# Substitutions in a nanobody designed against an MGMT family protein

The target was an MGMT family protein from Bacillota.

Target sequence: MTSFQKIVYEATKRIPFGKVATYQDIATMIGMPKAVRAVGNALHNNPEMITIPCHRIVNSRGGLARNFGFNGLNGQKALLENEGIVVKDYRVNLSVYRALTL

Starting nanobody, numbered sequentially along the chain: EVQLVESGGGLVQAGGSLRLFCAASGFTVSESDMAWLRQAPGKRREWVALILKKGNAIYADSVKDRFTISRDNAKNTVSLQMNSLKPEDTAIYFCARLRYFVIELWGQGTQVTVSS

Predicted complex (target, then binder):
């Protein structure tokens, strides 16, 4: 695990249960606001998926990840719904569920 | 007082099947997210299957369509049916309880060895 991956995963852990953040939110949190694609790659390659809540990260429109490592879109949807988050058409309403403090 | 105890491991030929069991005490399995993880010698621990308290089952791509996680609320157990076993499935298998998507509790593990 690289130092960049560790920083991304630690930021990801800060997303509260029942809330979401965007890939941009994570990039901003780690002080690298231009590193959105690298954040996405680090989350996709997460070897500790069950202990890092990568499912709580969505795109700028609230969309779920097609290549999510927990059975794709349906896996991410199930994990989010297990936390009480409403998912419609593989999208989460950011005005309702986006974490207030990052 | 709160424990997870895995059983059902053993030696099996490639292509064979095994069923693992995880007996819980001190809490009710249906009220928690429960998981199976595994660790092969010299490798990182990896997740295998997750059963959510709402009943959804989620699998690692490497075991999808071969393994089935389920729970028996009457016996307070979680099980893992493993079919079409391959030598690369050889590992110690651990049952885990999650809270807020964090592993709170582990069992001691059960060894599964798949011979070619």
């Amino acid at each position: 695990m690289t130092s960049f991956q560790k920083i991304v995963y630690e930021a990801t852990k800060r997303i509260p249960f029942g809330k979401v953040a965007t890939y941009q939110d994570i990039a901003t949190m780690i002080g690298m606001p231009k590193a959105v694609r690298a954040v996405g790659n680090a989350l996709h390659n997460n070897p500790e998926m069950i202990t890092i809540p990568c499912h709580r990260i969505v795109n700028s429109r609230g969309g779920l990840a097609r290549n999510f490592g927990f059975n794709g879109l349906n896996g991410q949807k199930a994990l989010l719904e297990n936390e009480g988050i409403v998912v419609k058409d593989y999208r989460v309403n950011l005005s309702v569920y986006r974490a207030l403090t990052l | 007082e709160v424990q997870l105890v895995e059983s059902g491991g053993g030696l099996v030929q490639a292509g064979g099947s095994l069923r693992l069991f995880c007996a819980a005490s001190g809490f009710t399995v249906s009220e928690s997210d429960m998981a199976w993880l595994r660790q092969a010698p010299g490798k990182r621990r990896e997740w295998v299957a997750l059963i959510l308290k709402k009943g959804n089952a989620i699998y690692a791509d490497s075991v999808k369509d071969r393994f089935t996680i389920s729970r028996d609320n009457a016996k307070n157990t979680v099980s893992l049916q493993m079919n079409s076993l391959k030598p690369e499935d050889t590992a110690i298998y651990f049952c885990a309880r999650l809270r807020y998507f964090v592993i709170e509790l582990w069992g001691q593990g059960t060894q599964v060895t798949v011979s070619s």

All structures and binding effects described here were predicted by computation, and none was measured in a laboratory.

## CDR2 and CDR3

Step 1 made A57->P in the binder's CDR2, where the alanine had no consistent contact with the target. The predicted result was a large loss of binding. The complex could not be modelled with confidence. Proline restricts the backbone and removes an amide hydrogen, so it may have distorted the strand carrying the neighbouring contact residues.

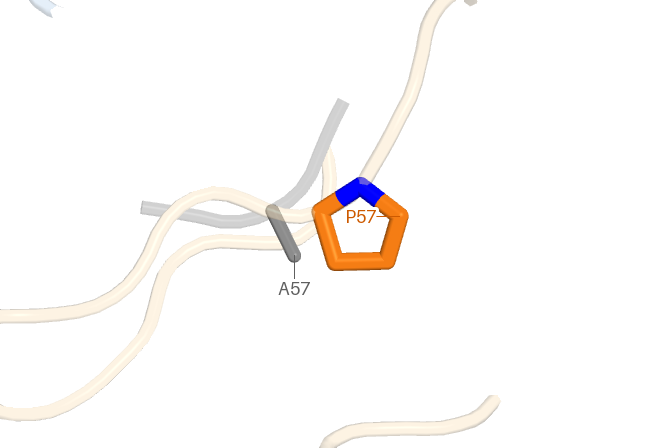
A57->P, with the old side chain in gray and the new one in orange; target residues, blue in these close-ups, are too distant to be drawn here. In every panel, a dashed line is a polar contact in that particular model; some don't hold up in repeat predictions, and the text doesn't count them.

Step 2 tested F101->M in CDR3, whose phenylalanine lay against target I50, I52, P53, H55, F70 and L79. Predicted affinity diminished relative to the starting design. No reliable binding arrangement emerged. At this stage, the ring may have filled a broad, largely nonpolar site that the slimmer methionine could not.

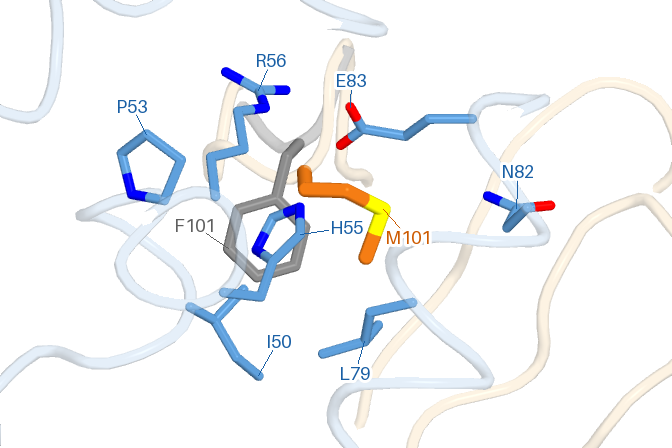
F101->M with target I50, P53, H55, R56, L79, N82 and E83.

In step 3, I58->G removed a CDR2 side chain that rested on target F70, N71 and L79. The binder was predicted to bind about as well as before, and the substitution was not kept. Glycine only grazed target F70 and N71, but binder L50 and L52 reached F70, and binder L37 met target I50. These gains may have offset both the missing side chain and the contacts that binder L52, K54 and N56 lost around target A78, E81 and N82.

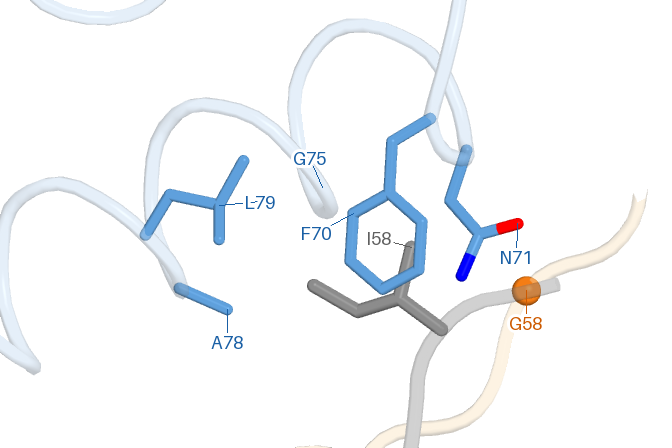
I58->G with target F70, N71, G75, A78 and L79.

Step 4 combined K53->R/Y100->R. Binder K53 had only brushed target N82, while Y100 lay against target F17 and hydrogen-bonded through its backbone to target R56. With both substitutions, predicted affinity climbed, and the variant became the best design so far. R53 formed a hydrogen bond to the backbone of target N82, and R100 kept the tyrosine's contacts. Arginine's longer reach at position 53 offered a plausible explanation, but neither substitution was tested alone.

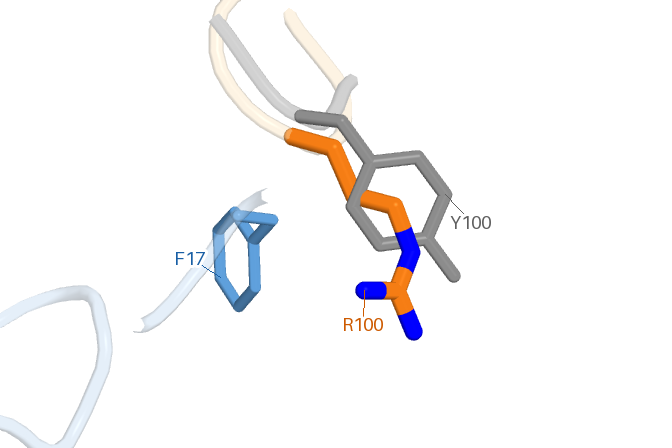
Y100->R with target F17.

## CDR2 along target F70 to N82

Step 5 introduced Y59->F at a binder residue whose backbone hydrogen-bonded to target N71. Predicted binding was on par with that of the best design so far, and tyrosine stayed. F59 made only slight contact with N71, without the hydrogen bond. Neither that bond nor the tyrosine hydroxyl appeared to be decisive in this design.

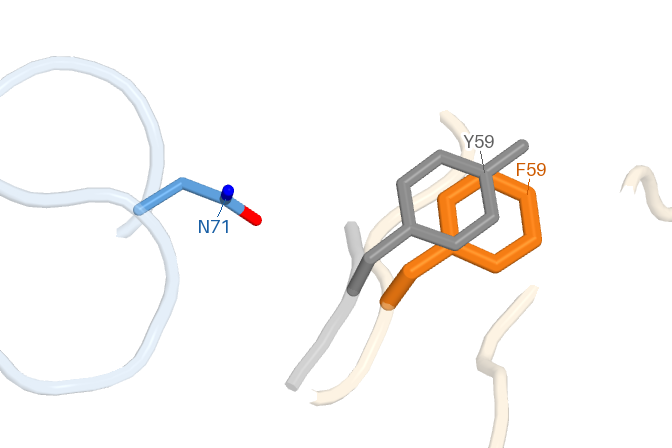
Y59->F with target N71.

Step 6 made L52->F, enlarging a binder side chain that sat against target A78, L79 and N82. This yielded a looser binder in the prediction and was dropped. The ring touched the same residues, but binder R53 lost its hydrogen bond to target N82, and binder F101 left target P53. New contacts with target P47, F70 and L79 did not compensate. The ring was probably too bulky to sit against this helix without displacing its neighbours.

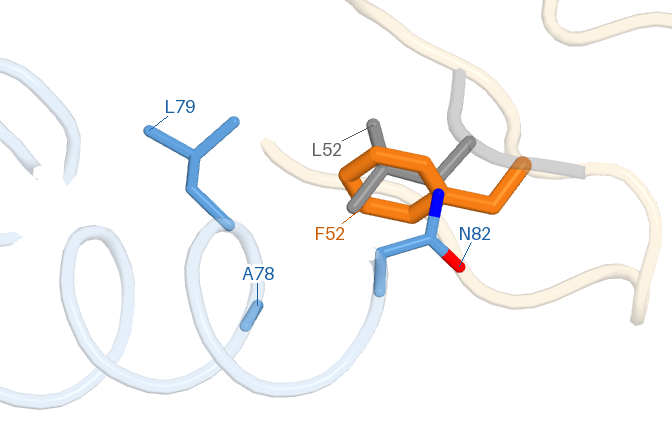
L52->F with target A78, L79 and N82.

Step 7 paired I58->L/V102->E. Binder I58 then touched target F70 and L79, whereas V102 in CDR3 had no lasting contact. The predicted result was an improvement in binding, and both substitutions were carried forward. L58 retained contact with L79, and E102 did not engage the target. Binder W47 gained a hydrogen bond to target T51, and binder L50 settled against target I50 and F70, although binder F101 lost target P53. A better fit across the nonpolar surface may have been responsible, but the two substitutions' contributions could not be separated.

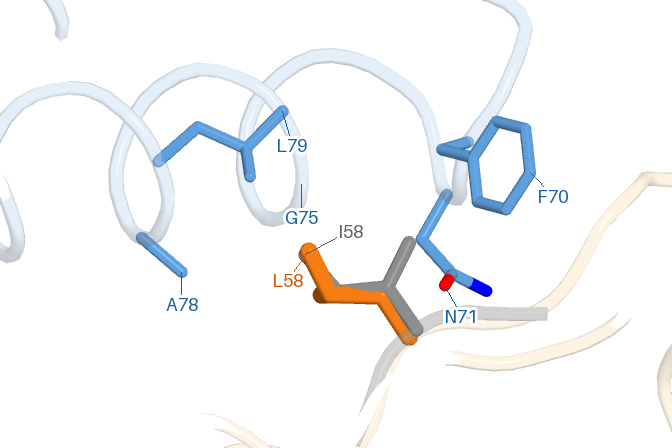
I58->L with target F70, N71, G75, A78 and L79.

Step 8 tested K54->S, replacing a binder lysine that hydrogen-bonded to the backbone of target E81. Predicted affinity stayed about level with the best design so far, which remained unchanged. Serine made no persistent contact. Binder L58 gained target G75, while binder D61 lost target G69. The lysine's bond probably contributed little, as is common where water competes for the same polar groups.

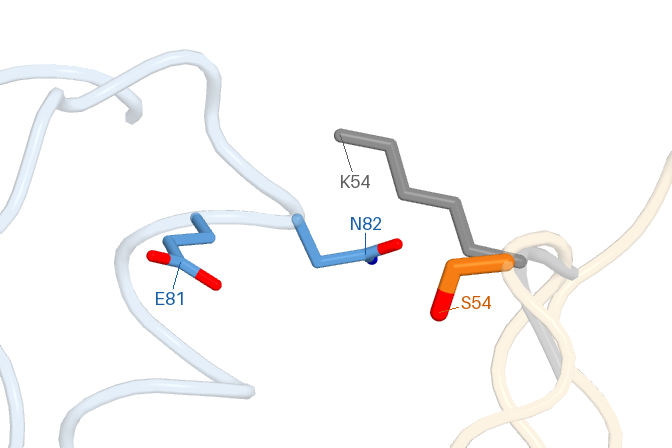
K54->S with target E81 and N82.

Step 9 made Y59->I, again at the residue whose backbone bonded to target N71. The binder ended up with better predicted binding and became the best design so far. I59 kept the hydrogen bond, binder L58 added contacts with target F70 and G75, and the backbones of binder D61 and target G69 formed a hydrogen bond. Because the new contacts came from neighbours, the branched isoleucine may have helped by positioning the strand, something the more tyrosine-like phenylalanine had apparently not done.

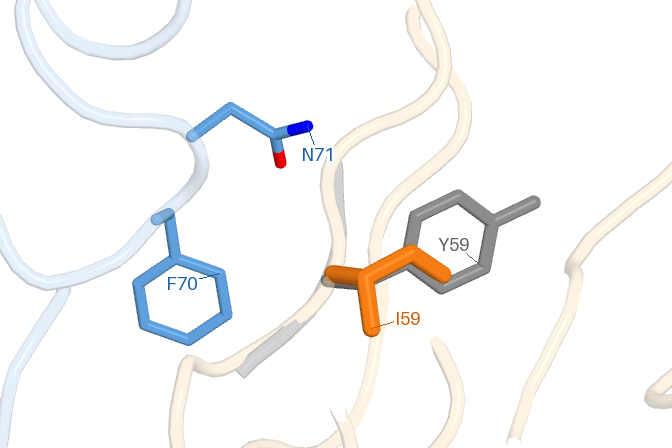
Y59->I with target F70 and N71.

Step 10 shortened two binder side chains with L52->A/N56->A. L52 had contacted target A78 and N82, and N56 had also leaned on A78. Predicted affinity fell steeply, and the pair was discarded. A52 barely reached N82, and A56 barely reached A78. Binder R44 lost its packing against target E48, and binder W47 replaced binder L50 against target F70. The alanines probably left the helix poorly covered, though the loss could not be assigned to either one.

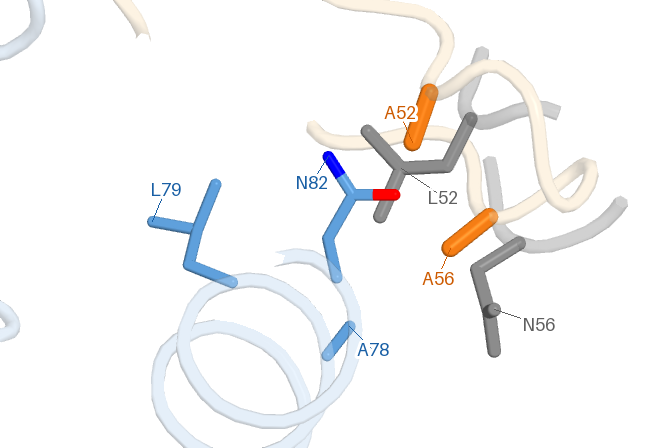
L52->A/N56->A with target A78, L79 and N82.

In step 11, L52->H/L58->D replaced the binder leucines that met target A78 and N82, and target F70, G75 and L79, respectively. Predicted binding was far worse than that of the best design so far. The variant had no dependable modelled position on the target. Burying a charged aspartate against nonpolar residues is usually costly, and histidine may have fitted the helix poorly. Either or both could have caused the loss.

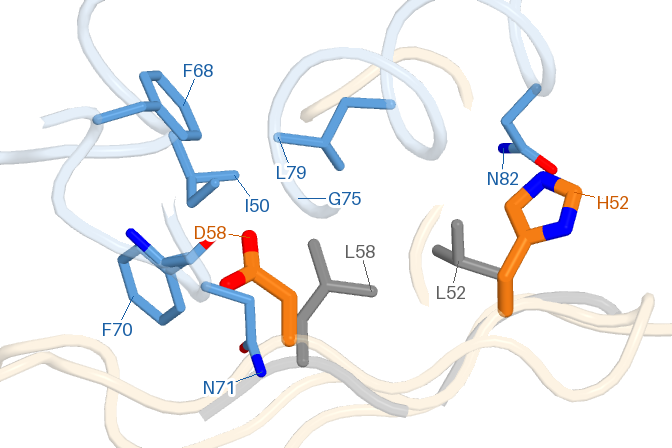
L52->H/L58->D, laid onto the earlier design's pose, with target I50, F68, F70, N71, G75, L79 and N82.

Step 12 applied A57->P to the current design, in which the alanine lightly touched target N71. It yielded a looser predicted binder and was not kept. Proline made the same faint contact, but binder L52 and N56 lost target A78, and binder D33 lost its hydrogen bond to target N82. The backbone of binder K54 bonded to N82 instead. As in step 1, the effect was consistent with a distorted CDR2 backbone.

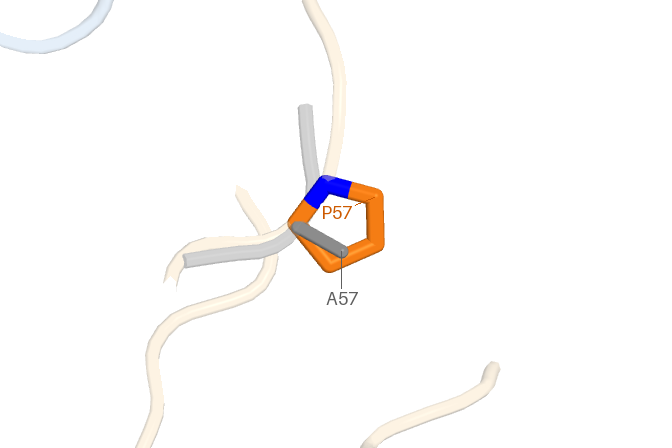
A57->P, with no target residue near enough to be drawn.

## The target's E48 to T51 loop and the helix around L79

Step 13 made L50->Y at a binder leucine that lay against target I50 and F70. The predicted result was a loss of binding, so leucine stayed. Tyrosine kept both contacts and hydrogen-bonded to the backbone of target M49, but binder W47 lost its own bond to M49 and its contact with target I50. Around target E48, binder R44 lost its packing, while binder W47 made new contacts and binder R45 formed a salt bridge. The larger ring seemed to have pushed the tryptophan out of a more favorable position.

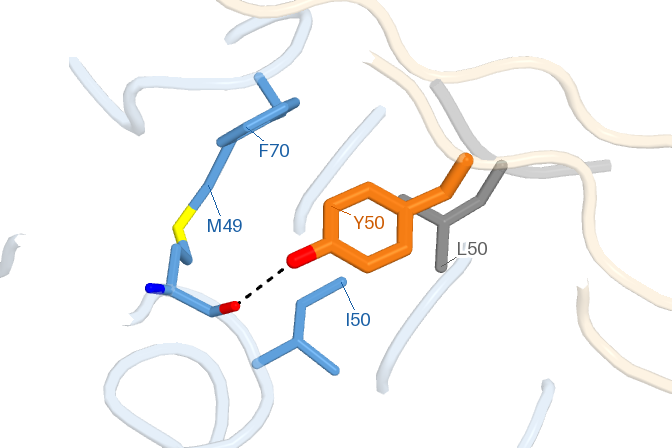
L50->Y with target M49, I50 and F70.

Step 14 tested L52->F in the current design, where the leucine touched target A78 and N82. Predicted affinity diminished sharply, and the substitution was discarded. F52 contacted target L79 and N82 but left A78, as did binder N56. Binder D33 lost its bond to target N82, and binder L50 lost target I50. Binder L58 reached A78 and binder D61 bonded to target N71, yet the pattern again suggested that a ring here disturbed the surrounding fit.

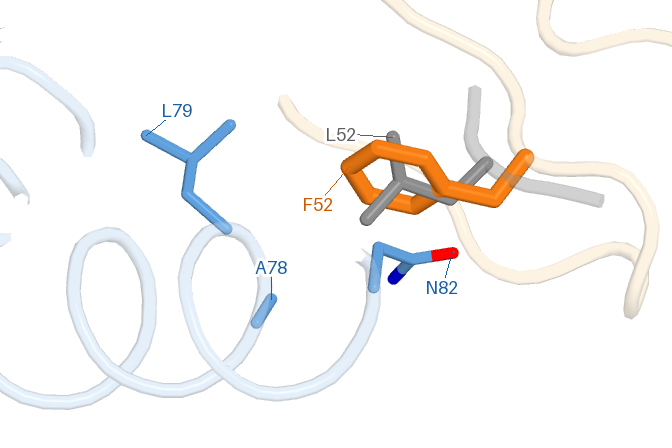
L52->F with target A78, L79 and N82.

## CDR3 and CDR1 near target N82

Step 15 made F101->M, with the binder's phenylalanine now resting against target L79, N82 and E83. The binder was predicted to bind better, and it became the best design so far. Methionine contacted L79 and E83 but not N82. The contacts alone did not explain the gain. However, the ring had occupied different surroundings in step 2, and a flexible side chain may have suited this site beside the helix better than the original broad one.

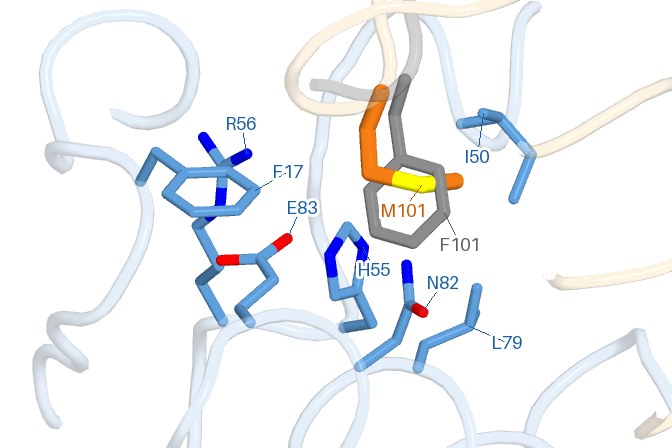
F101->M with target F17, I50, H55, R56, L79, N82 and E83.

Step 16 introduced D33->V in CDR1, replacing an aspartate that hydrogen-bonded to target N82. Predicted affinity was essentially preserved, and aspartate was retained. Valine only skimmed N82, binder M101 gained target F17, and binder R44 lost its packing against target E48. The hydrogen bond therefore appeared dispensable, or was offset by the new nonpolar contact.

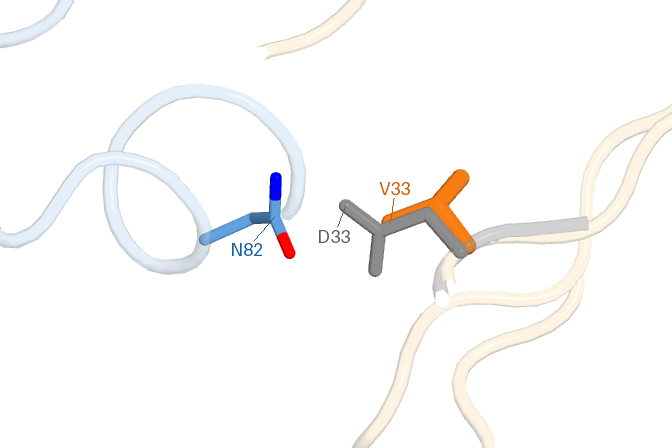
D33->V with target N82.

## The interface as a whole

The best design overall came from step 15 and carried K53->R/I58->L/Y59->I/Y100->R/F101->M/V102->E. It was predicted to bind far better than the starting design, with a confidently modelled interface.

Final sequence: EVQLVESGGGLVQAGGSLRLFCAASGFTVSESDMAWLRQAPGKRREWVALILRKGNALIADSVKDRFTISRDNAKNTVSLQMNSLKPEDTAIYFCARLRRMEIELWGQGTQVTVSS

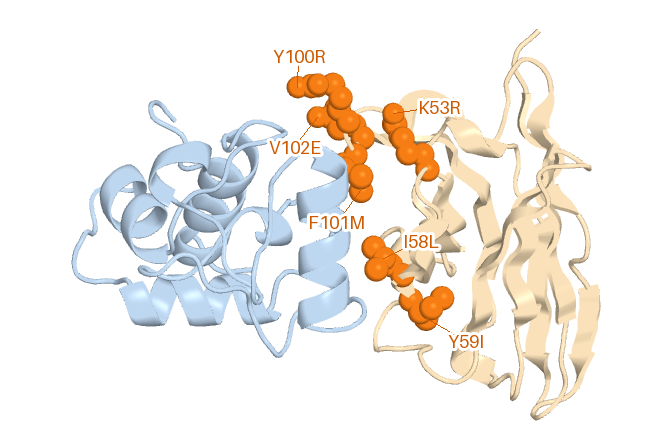
The final complex, with the target in pale blue, the binder in pale orange and side chains that differ from the start as orange spheres.

The predictions favored medium-sized aliphatic side chains over target I50, F70 and the helix face from G75 to N82. Leucines at binder positions 50, 52 and 58 covered this surface, with N56 against target A78. Position 52 appeared especially sensitive, since every variant that changed it fared worse, whereas position 58 tolerated glycine in the starting design. Isoleucine was favored at position 59, where the binder's backbone met target N71 and, at D61, target G69.

On the target's E48 to T51 loop, the favored design kept a salt bridge from binder R44 to E48, and binder W47 lay against I50 while hydrogen-bonding to M49 and T51. In CDR3, R100 rested on target F17 and M101 on target L79 and E83. Methionine was favored over phenylalanine only after the other substitutions were in place. The side-chain hydrogen bonds of binder D33 and K54 could each be given up with little predicted effect.

The predictions argued against proline at binder position 57, tyrosine at 50 and phenylalanine at 52. They also disfavored shrinking positions 52 and 56 together, or making the leucines at 52 and 58 polar or charged together.